# Minibinder design against a Nudix hydrolase domain-containing protein

Target sequence: MNPPARDLAQYIANRSHIVVKAAVRAENEQGELLLIQHAEHGHWRIPAGQMRPGEAIEDTAHRELWEETGWTTDHMTLEGLHSGPNLRHLHASGDEEYFVIAMFRAHIVQDSLVESRVNSEAGLKFFDLKSLPRLNDLSRLLLRYSEIE

Starting binder sequence: MRIREFLKLAREELKGVKGPTPEEAKEALKEAFRIYREILEKGLSEEEAERKLRELAEKLKAMVAAVKAERAAAQ

Co-folded model of the target and the binder:
Amino acid sequence: MNPPARDLAQYIANRSHIVVKAAVRAENEQGELLLIQHAEHGHWRIPAGQMRPGEAIEDTAHRELWEETGWTTDHMTLEGLHSGPNLRHLHASGDEEYFVIAMFRAHIVQDSLVESRVNSEAGLKFFDLKSLPRLNDLSRLLLRYSEIE
Amino acid sequence: MRIREFLKLAREELKGVKGPTPEEAKEALKEAFRIYREILEKGLSEEEAERKLRELAEKLKAMVAAVKAERAAAQ
């Protein structure tokens, strides 16, 4: 007896995948950076998410910003495209994801359409760039790439 | 009509509204993103997506006009 479905799943689980994501460097009028914390004491991160089939990457950026933070803006521009061996995620299954990340810059202002969400336990705050909290690895790398270096 | 076009239209319509943002306008924004997500999940055609968002845009315009008239009368 050979459970082919189990063998196939292990074969697939050892594959590397390329995943396209949008990430948003969102700053308010004071130049403070919008960050998300999903769990108390967890690392903070910029809004980001995977492009879905049939979606333009610019629309991914708007959707992820809205879904994760409640902010929208019409002042969003593509800043750059980042990839490489350090932009990756290793799943517990052994699968590896390597990211191609479209980094967007957003200037967000309080206006008639924007309703800032009341923070929950997950946390949603603007931070002074000189006093950033502990970031997850991906956000730290992406923000470094956006600097002139 | 794509989601980015809806957002731009909504902001233009609301520029002339004095006082707090109407709750109905905030609900229209939520509905626009709900329609957009439905398009992604159900694979609705570009024509259906355009129609739904355009209908929502026309509803928003009518609502904004009504709010403007109501607030002008109340002063």

The site on the target combined a helical stretch, running through Asp59, His62, Arg63 and Trp66, with loops carrying Glu55, Thr72, Asp74 and Leu113. The 75-residue binder faced it mainly with its first two helices.

All structures and binding effects here came from computational prediction, not laboratory measurement. Every mutation was made in the binder, and each variant was compared with the parent sequence, the best design up to that point.

## Variant 1

Mutating arginine 4 to glutamate made predicted affinity fall sharply. In the first helix, Arg4 had formed a salt bridge with target Asp59 and rested against Glu58 and His62. The variant could not be placed reliably, probably because it brought a negative charge to an acidic patch.

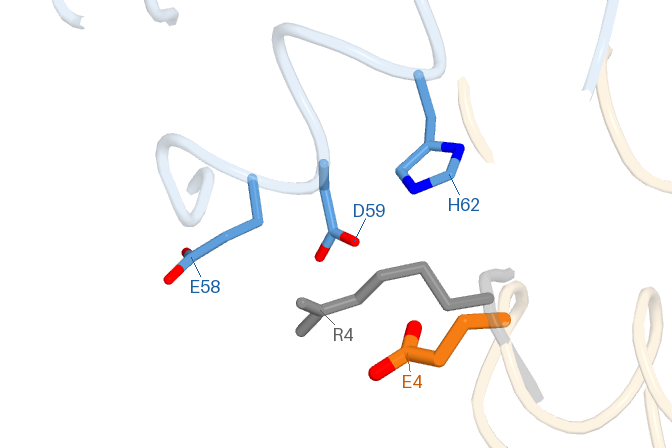
Arginine 4 to glutamate, overlaid on the parent's pose near target Glu58, Asp59 and His62, with the old side chain gray, the new orange and target residues blue. Here and below, any dashes link polar atoms that lie close in one sampled model; the discussion ignores those that don't recur across predictions.

## Variant 2

Leucine 40 to methionine was computed to be unfavorable. Leu40, in the second helix, had lain against target Glu55. No dependable binding pose emerged, and the more flexible methionine may have filled that space less well than branched leucine.

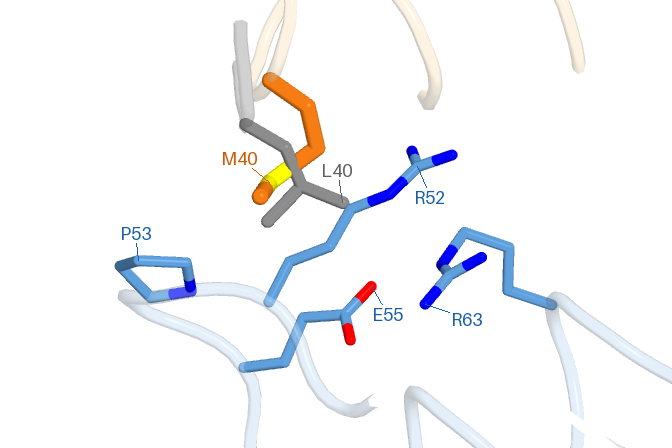
Leucine 40 to methionine, with target Arg52, Pro53, Glu55 and Arg63.

## Variant 3

Arginine 4 to leucine, leucine 7 to phenylalanine and glycine 16 to glutamate together lowered predicted affinity. Binder Leu7 had touched target Thr72, while Gly16 had no stable partner. The new pose was uncertain. Losing the charge opposite target Asp59 was a plausible cause, though no mutation was isolated.

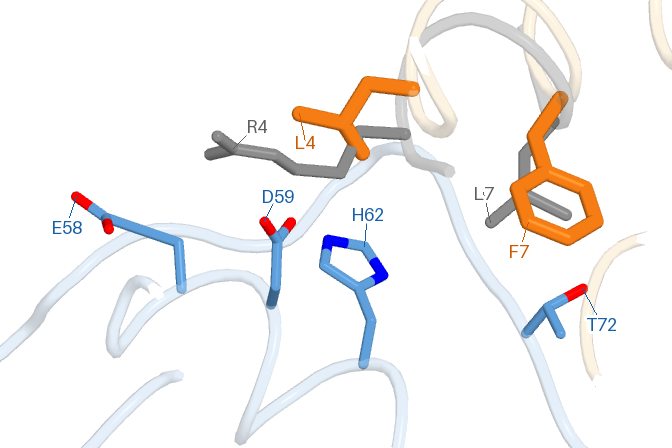
Arginine 4 to leucine and leucine 7 to phenylalanine, overlaid on the parent's pose near target Glu58, Asp59, His62 and Thr72.

## Variant 4

With arginine 11 changed to leucine, predicted affinity fell steeply. From the first helix, Arg11 had hydrogen-bonded to target Thr72, formed a salt bridge with Asp111 and contacted Asp74 and Leu113. A leucine side chain can make none of those polar bonds, which may explain why no convincing complex was predicted.

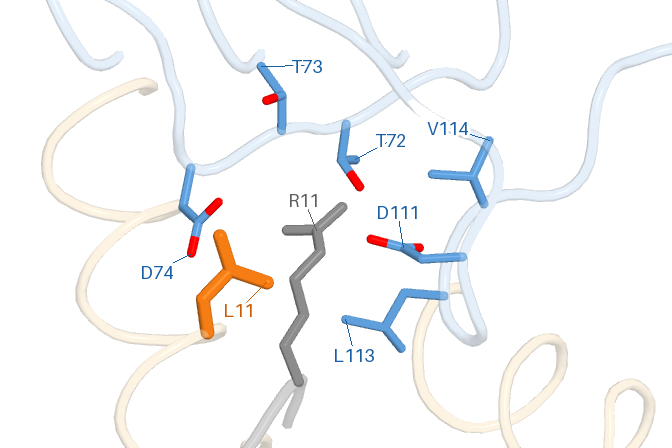
Arginine 11 to leucine, overlaid on the parent's pose near target Thr72, Asp74, Asp111 and Leu113.

## Variant 5

Leucine 7 to valine was computed to be favorable. Leucine had packed against target Thr72, whereas valine only grazed His62, Thr72 and Thr73. Elsewhere, contacts with target Trp66, Ser112 and Leu113 were lost. The contacts did not explain the gain, although a smaller side chain may have let the helix settle differently. This variant became the parent sequence.

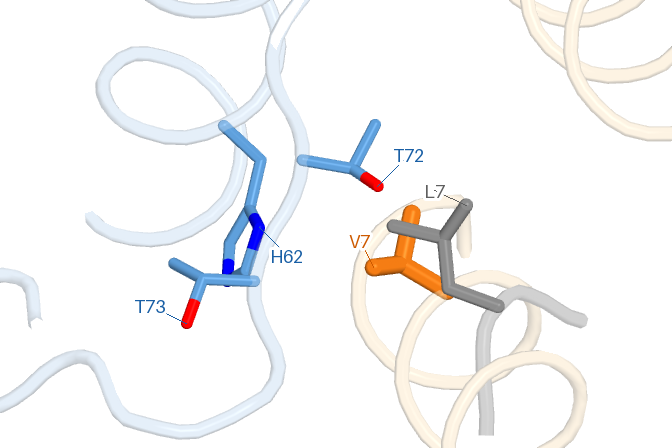
Leucine 7 to valine, with target His62, Thr72 and Thr73.

## Variant 6

Predicted affinity fell when arginine 11 was mutated to histidine. His11 hydrogen-bonded to target Thr72 and the Thr73 backbone, but gave up arginine's salt bridge with Asp111. Binder Arg4 also lost contact with target Glu58. In this background, the new bonds apparently did not offset the losses.

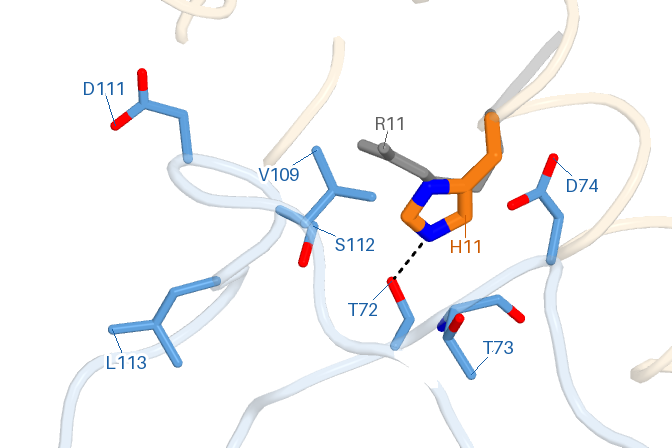
Arginine 11 to histidine, with target Thr72, Thr73, Asp74 and Asp111.

## Variant 7

The combination of lysine 15 to proline, lysine 26 to serine and phenylalanine 33 to arginine was computed to be highly unfavorable. Binder Lys15 had brushed target Asp74, Lys26 had met Leu113, and Phe33 had packed against Trp66 and Thr72. The variant had no reliable pose. Proline may have disrupted the first helix, or arginine spoiled the aromatic packing, but the effects could not be separated.

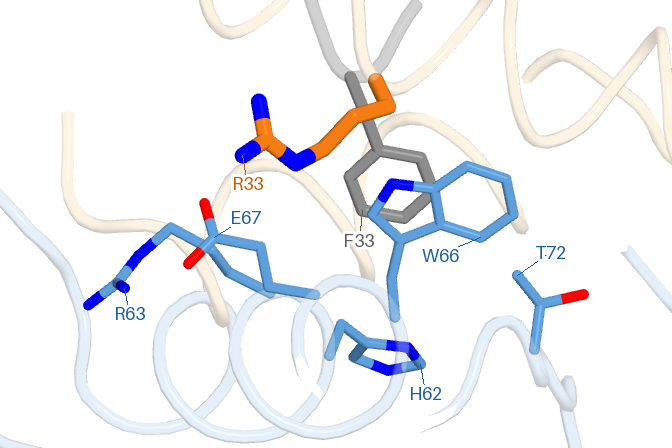
Phenylalanine 33 to arginine, overlaid on the parent's pose near target His62, Arg63, Trp66 and Thr72.

## Variant 8

Isoleucine 39 to tyrosine raised predicted affinity greatly. Ile39, in the second helix, had made no lasting contact with the target. Tyrosine lay against target Gly54 and hydrogen-bonded to its backbone. Glycine leaves its backbone accessible, which likely suited a long aromatic side chain tipped with a hydroxyl. The mutation was carried into the parent sequence.

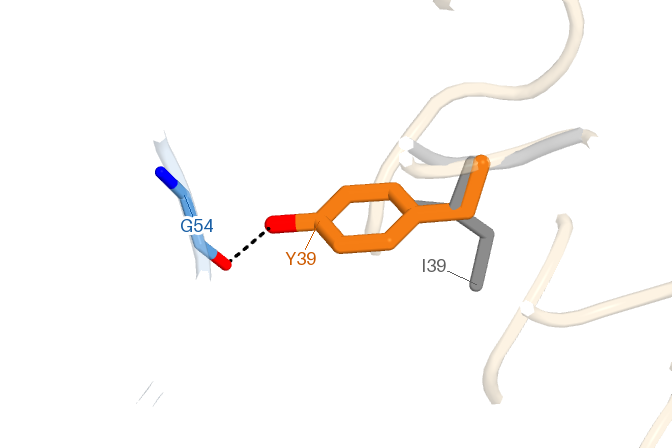
Isoleucine 39 to tyrosine, with target Gly54.

## Variant 9

A large fall in predicted affinity followed the mutation of leucine 9 to phenylalanine. Neither side chain steadily touched the target. Binder Leu29 and Lys30 lost contact with target Val114, while other contacts appeared at Leu113 and Trp66. The bulkier ring may have acted indirectly, by disturbing how the binder's helices packed.

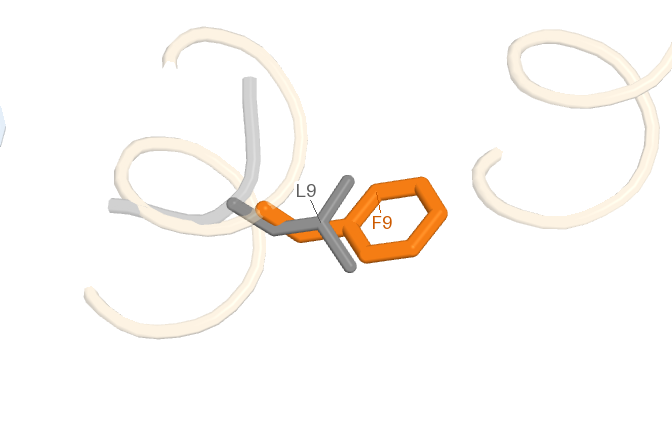
Leucine 9 to phenylalanine, with no target residue near enough to be drawn.

## Variant 10

Leucine 29 to isoleucine left predicted affinity essentially unchanged. Both isomers packed against target Val114 from the second helix, suggesting that this hydrophobic contact tolerated either shape. The parent sequence kept leucine.

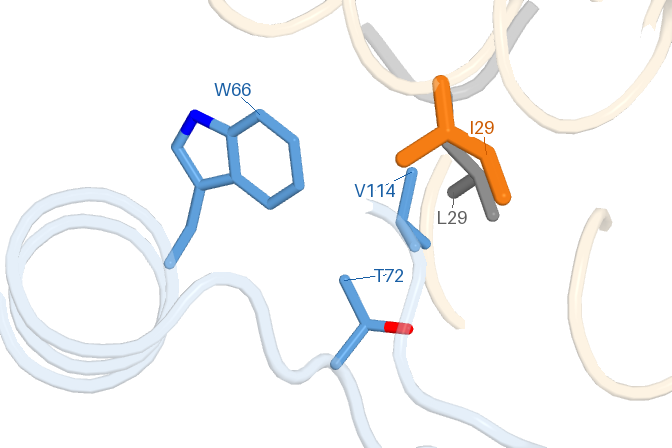
Leucine 29 to isoleucine, with target Trp66, Thr72 and Val114.

## Variant 11

Arginine 4 to isoleucine was computed to be unfavorable. Isoleucine still touched target Asp59 and His62, but the salt bridge and backbone hydrogen bond to Asp59 disappeared, as did the Glu58 contact. Binder Arg11 gained a salt bridge with target Asp74, apparently without compensating. Packing alone seemed insufficient at position 4.

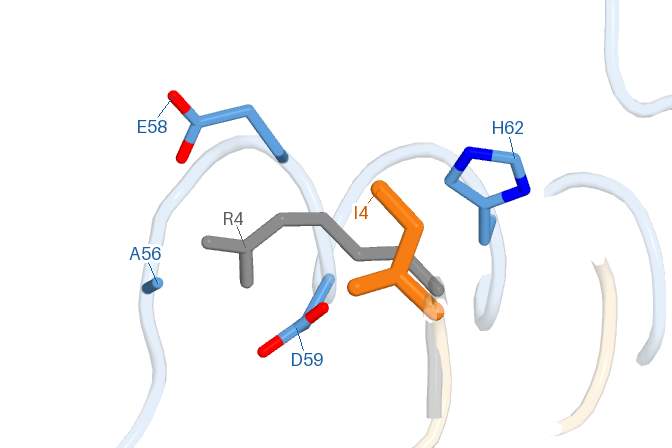
Arginine 4 to isoleucine, with target Glu58, Asp59 and His62.

## Variant 12

Arginine 11 to histidine, tyrosine 36 to histidine and arginine 37 to glutamate were combined, and predicted affinity rose. Binder His11 exchanged the bonds to target Asp111 for hydrogen bonds to Thr72 and the Thr73 backbone. His36 kept tyrosine's hydrogen bond to target Glu55 but lost its packing against Glu55 and Arg63.

Binder Arg37 had paired with target Glu67 while sitting near the like charges of Arg52 and Arg63. Glu37 reversed this, pairing with Arg52 while sitting near Glu67. No single mutation could be credited, and His11 alone had been unfavorable in an earlier parent. All three entered the parent sequence.

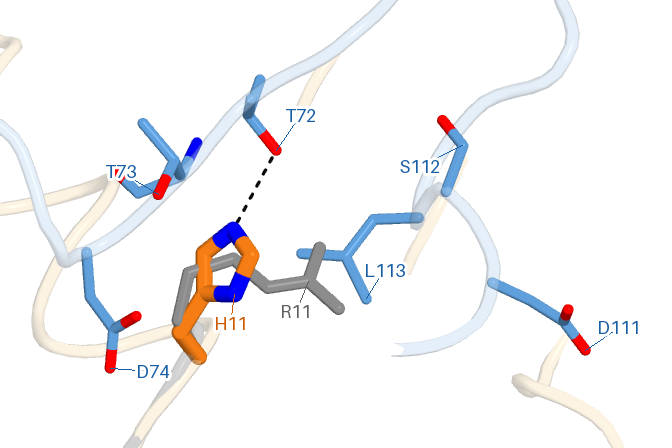
Arginine 11 to histidine, with target Thr72, Thr73, Asp74 and Asp111.

## Variant 13

Shortening glutamate 37 to aspartate was computed to be about neutral. Aspartate stayed near target Glu67 but lost the salt bridge with Arg52, suggesting that this bridge contributed little by itself. Glutamate was retained.

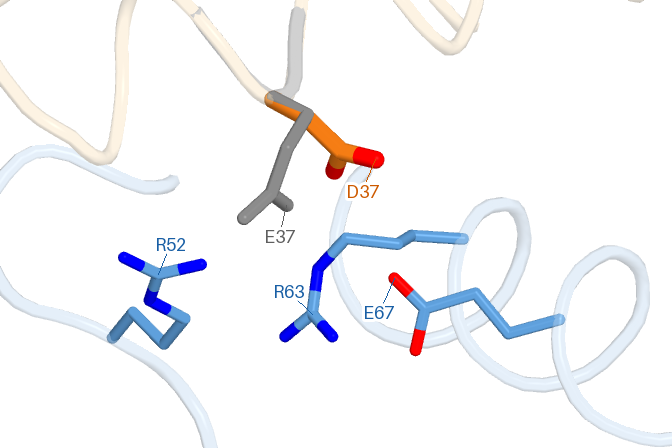
Glutamate 37 to aspartate, with target Arg52, Arg63 and Glu67.

## Variant 14

Together, leucine 14 to isoleucine, phenylalanine 33 to tryptophan and leucine 40 to methionine made predicted affinity fall substantially. Binder Ile14 gained a contact with target Leu113, but Trp33 lost Thr72, Met40 lost Arg63, and Arg4 lost its backbone hydrogen bond to Asp59. Met40 had already been unfavorable alone, and the larger ring at position 33 may have added to the cost.

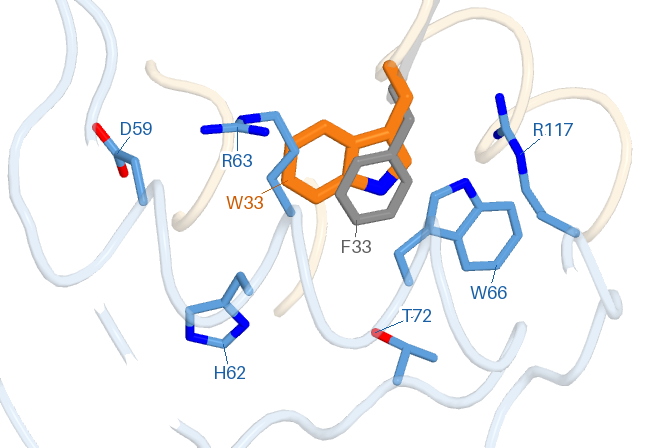
Phenylalanine 33 to tryptophan, with target His62, Arg63, Trp66 and Thr72.

## Variant 15

Glutamate 37 to phenylalanine was computed to be strongly unfavorable. The ring only skimmed target Arg52, and binder Leu29 lost contact with target Val114. Since aspartate had lost the Arg52 salt bridge at no clear cost, the likelier problem was a bulky hydrophobic group among charged residues.

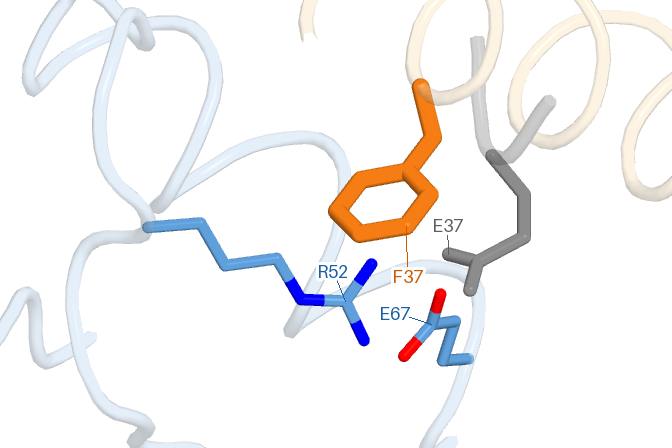
Glutamate 37 to phenylalanine, with target Arg52 and Glu67.

## Variant 16

Lysine 26 to arginine, glutamate 37 to arginine and leucine 40 to alanine jointly lowered predicted affinity. Binder Arg26 preserved the contact with target Val114. Arg37 paired with target Glu67 but again lay near Arg52 and Arg63, while Ala40 touched only Arg52, losing Glu55 and Arg63. Charge repulsion, reduced packing or both could have been responsible.

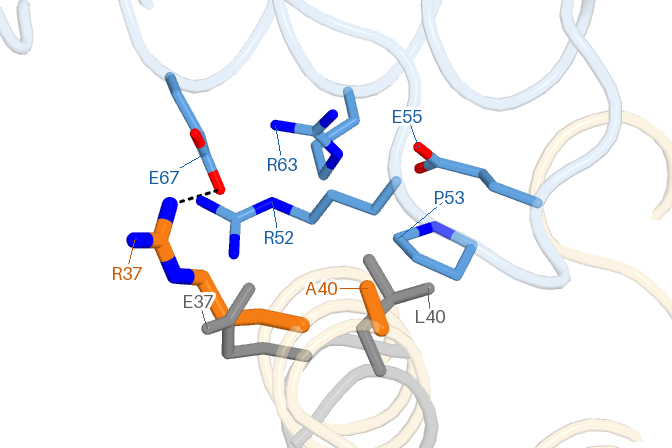
Glutamate 37 to arginine and leucine 40 to alanine, with target Arg52, Glu55, Arg63 and Glu67.

## Final design

Variant 12 was the best design overall, with a confidently modelled interface and a predicted affinity far above that of the starting binder. It carried Val7, His11, His36, Glu37 and Tyr39.

Final binder sequence: MRIREFVKLAHEELKGVKGPTPEEAKEALKEAFRIHEEYLEKGLSEEEAERKLRELAEKLKAMVAAVKAERAAAQ

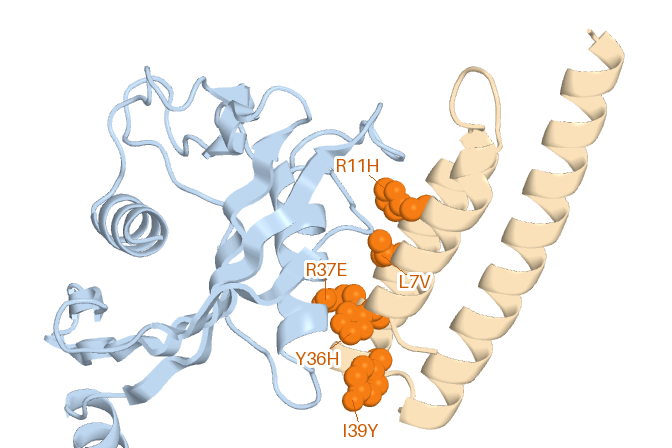
The final complex, with the target pale blue, the binder pale orange and side chains that differ from the start as orange spheres.

## What the predictions favored

On the binder's first helix, the predictions favored arginine at position 4, opposite target Asp59, and valine over leucine at position 7. Position 11 suited a hydrogen-bonding side chain facing the target loop around Thr72, although histidine was favorable only alongside other mutations.

On the second helix, tyrosine at position 39, reaching target Gly54, gave the largest computed gain from a single mutation. The best design also had Phe33 against target His62, Arg63, Trp66 and Thr72, His36 hydrogen-bonded to Glu55, and Leu40 against Arg52, Glu55 and Arg63. Binder position 37 accepted either acidic residue, and position 29 either leucine or isoleucine.

The predictions argued against acidic or hydrophobic residues at binder position 4, leucine at 11, methionine at 40, and phenylalanine at 37 or at 9, even though position 9 had no steady contact with the target.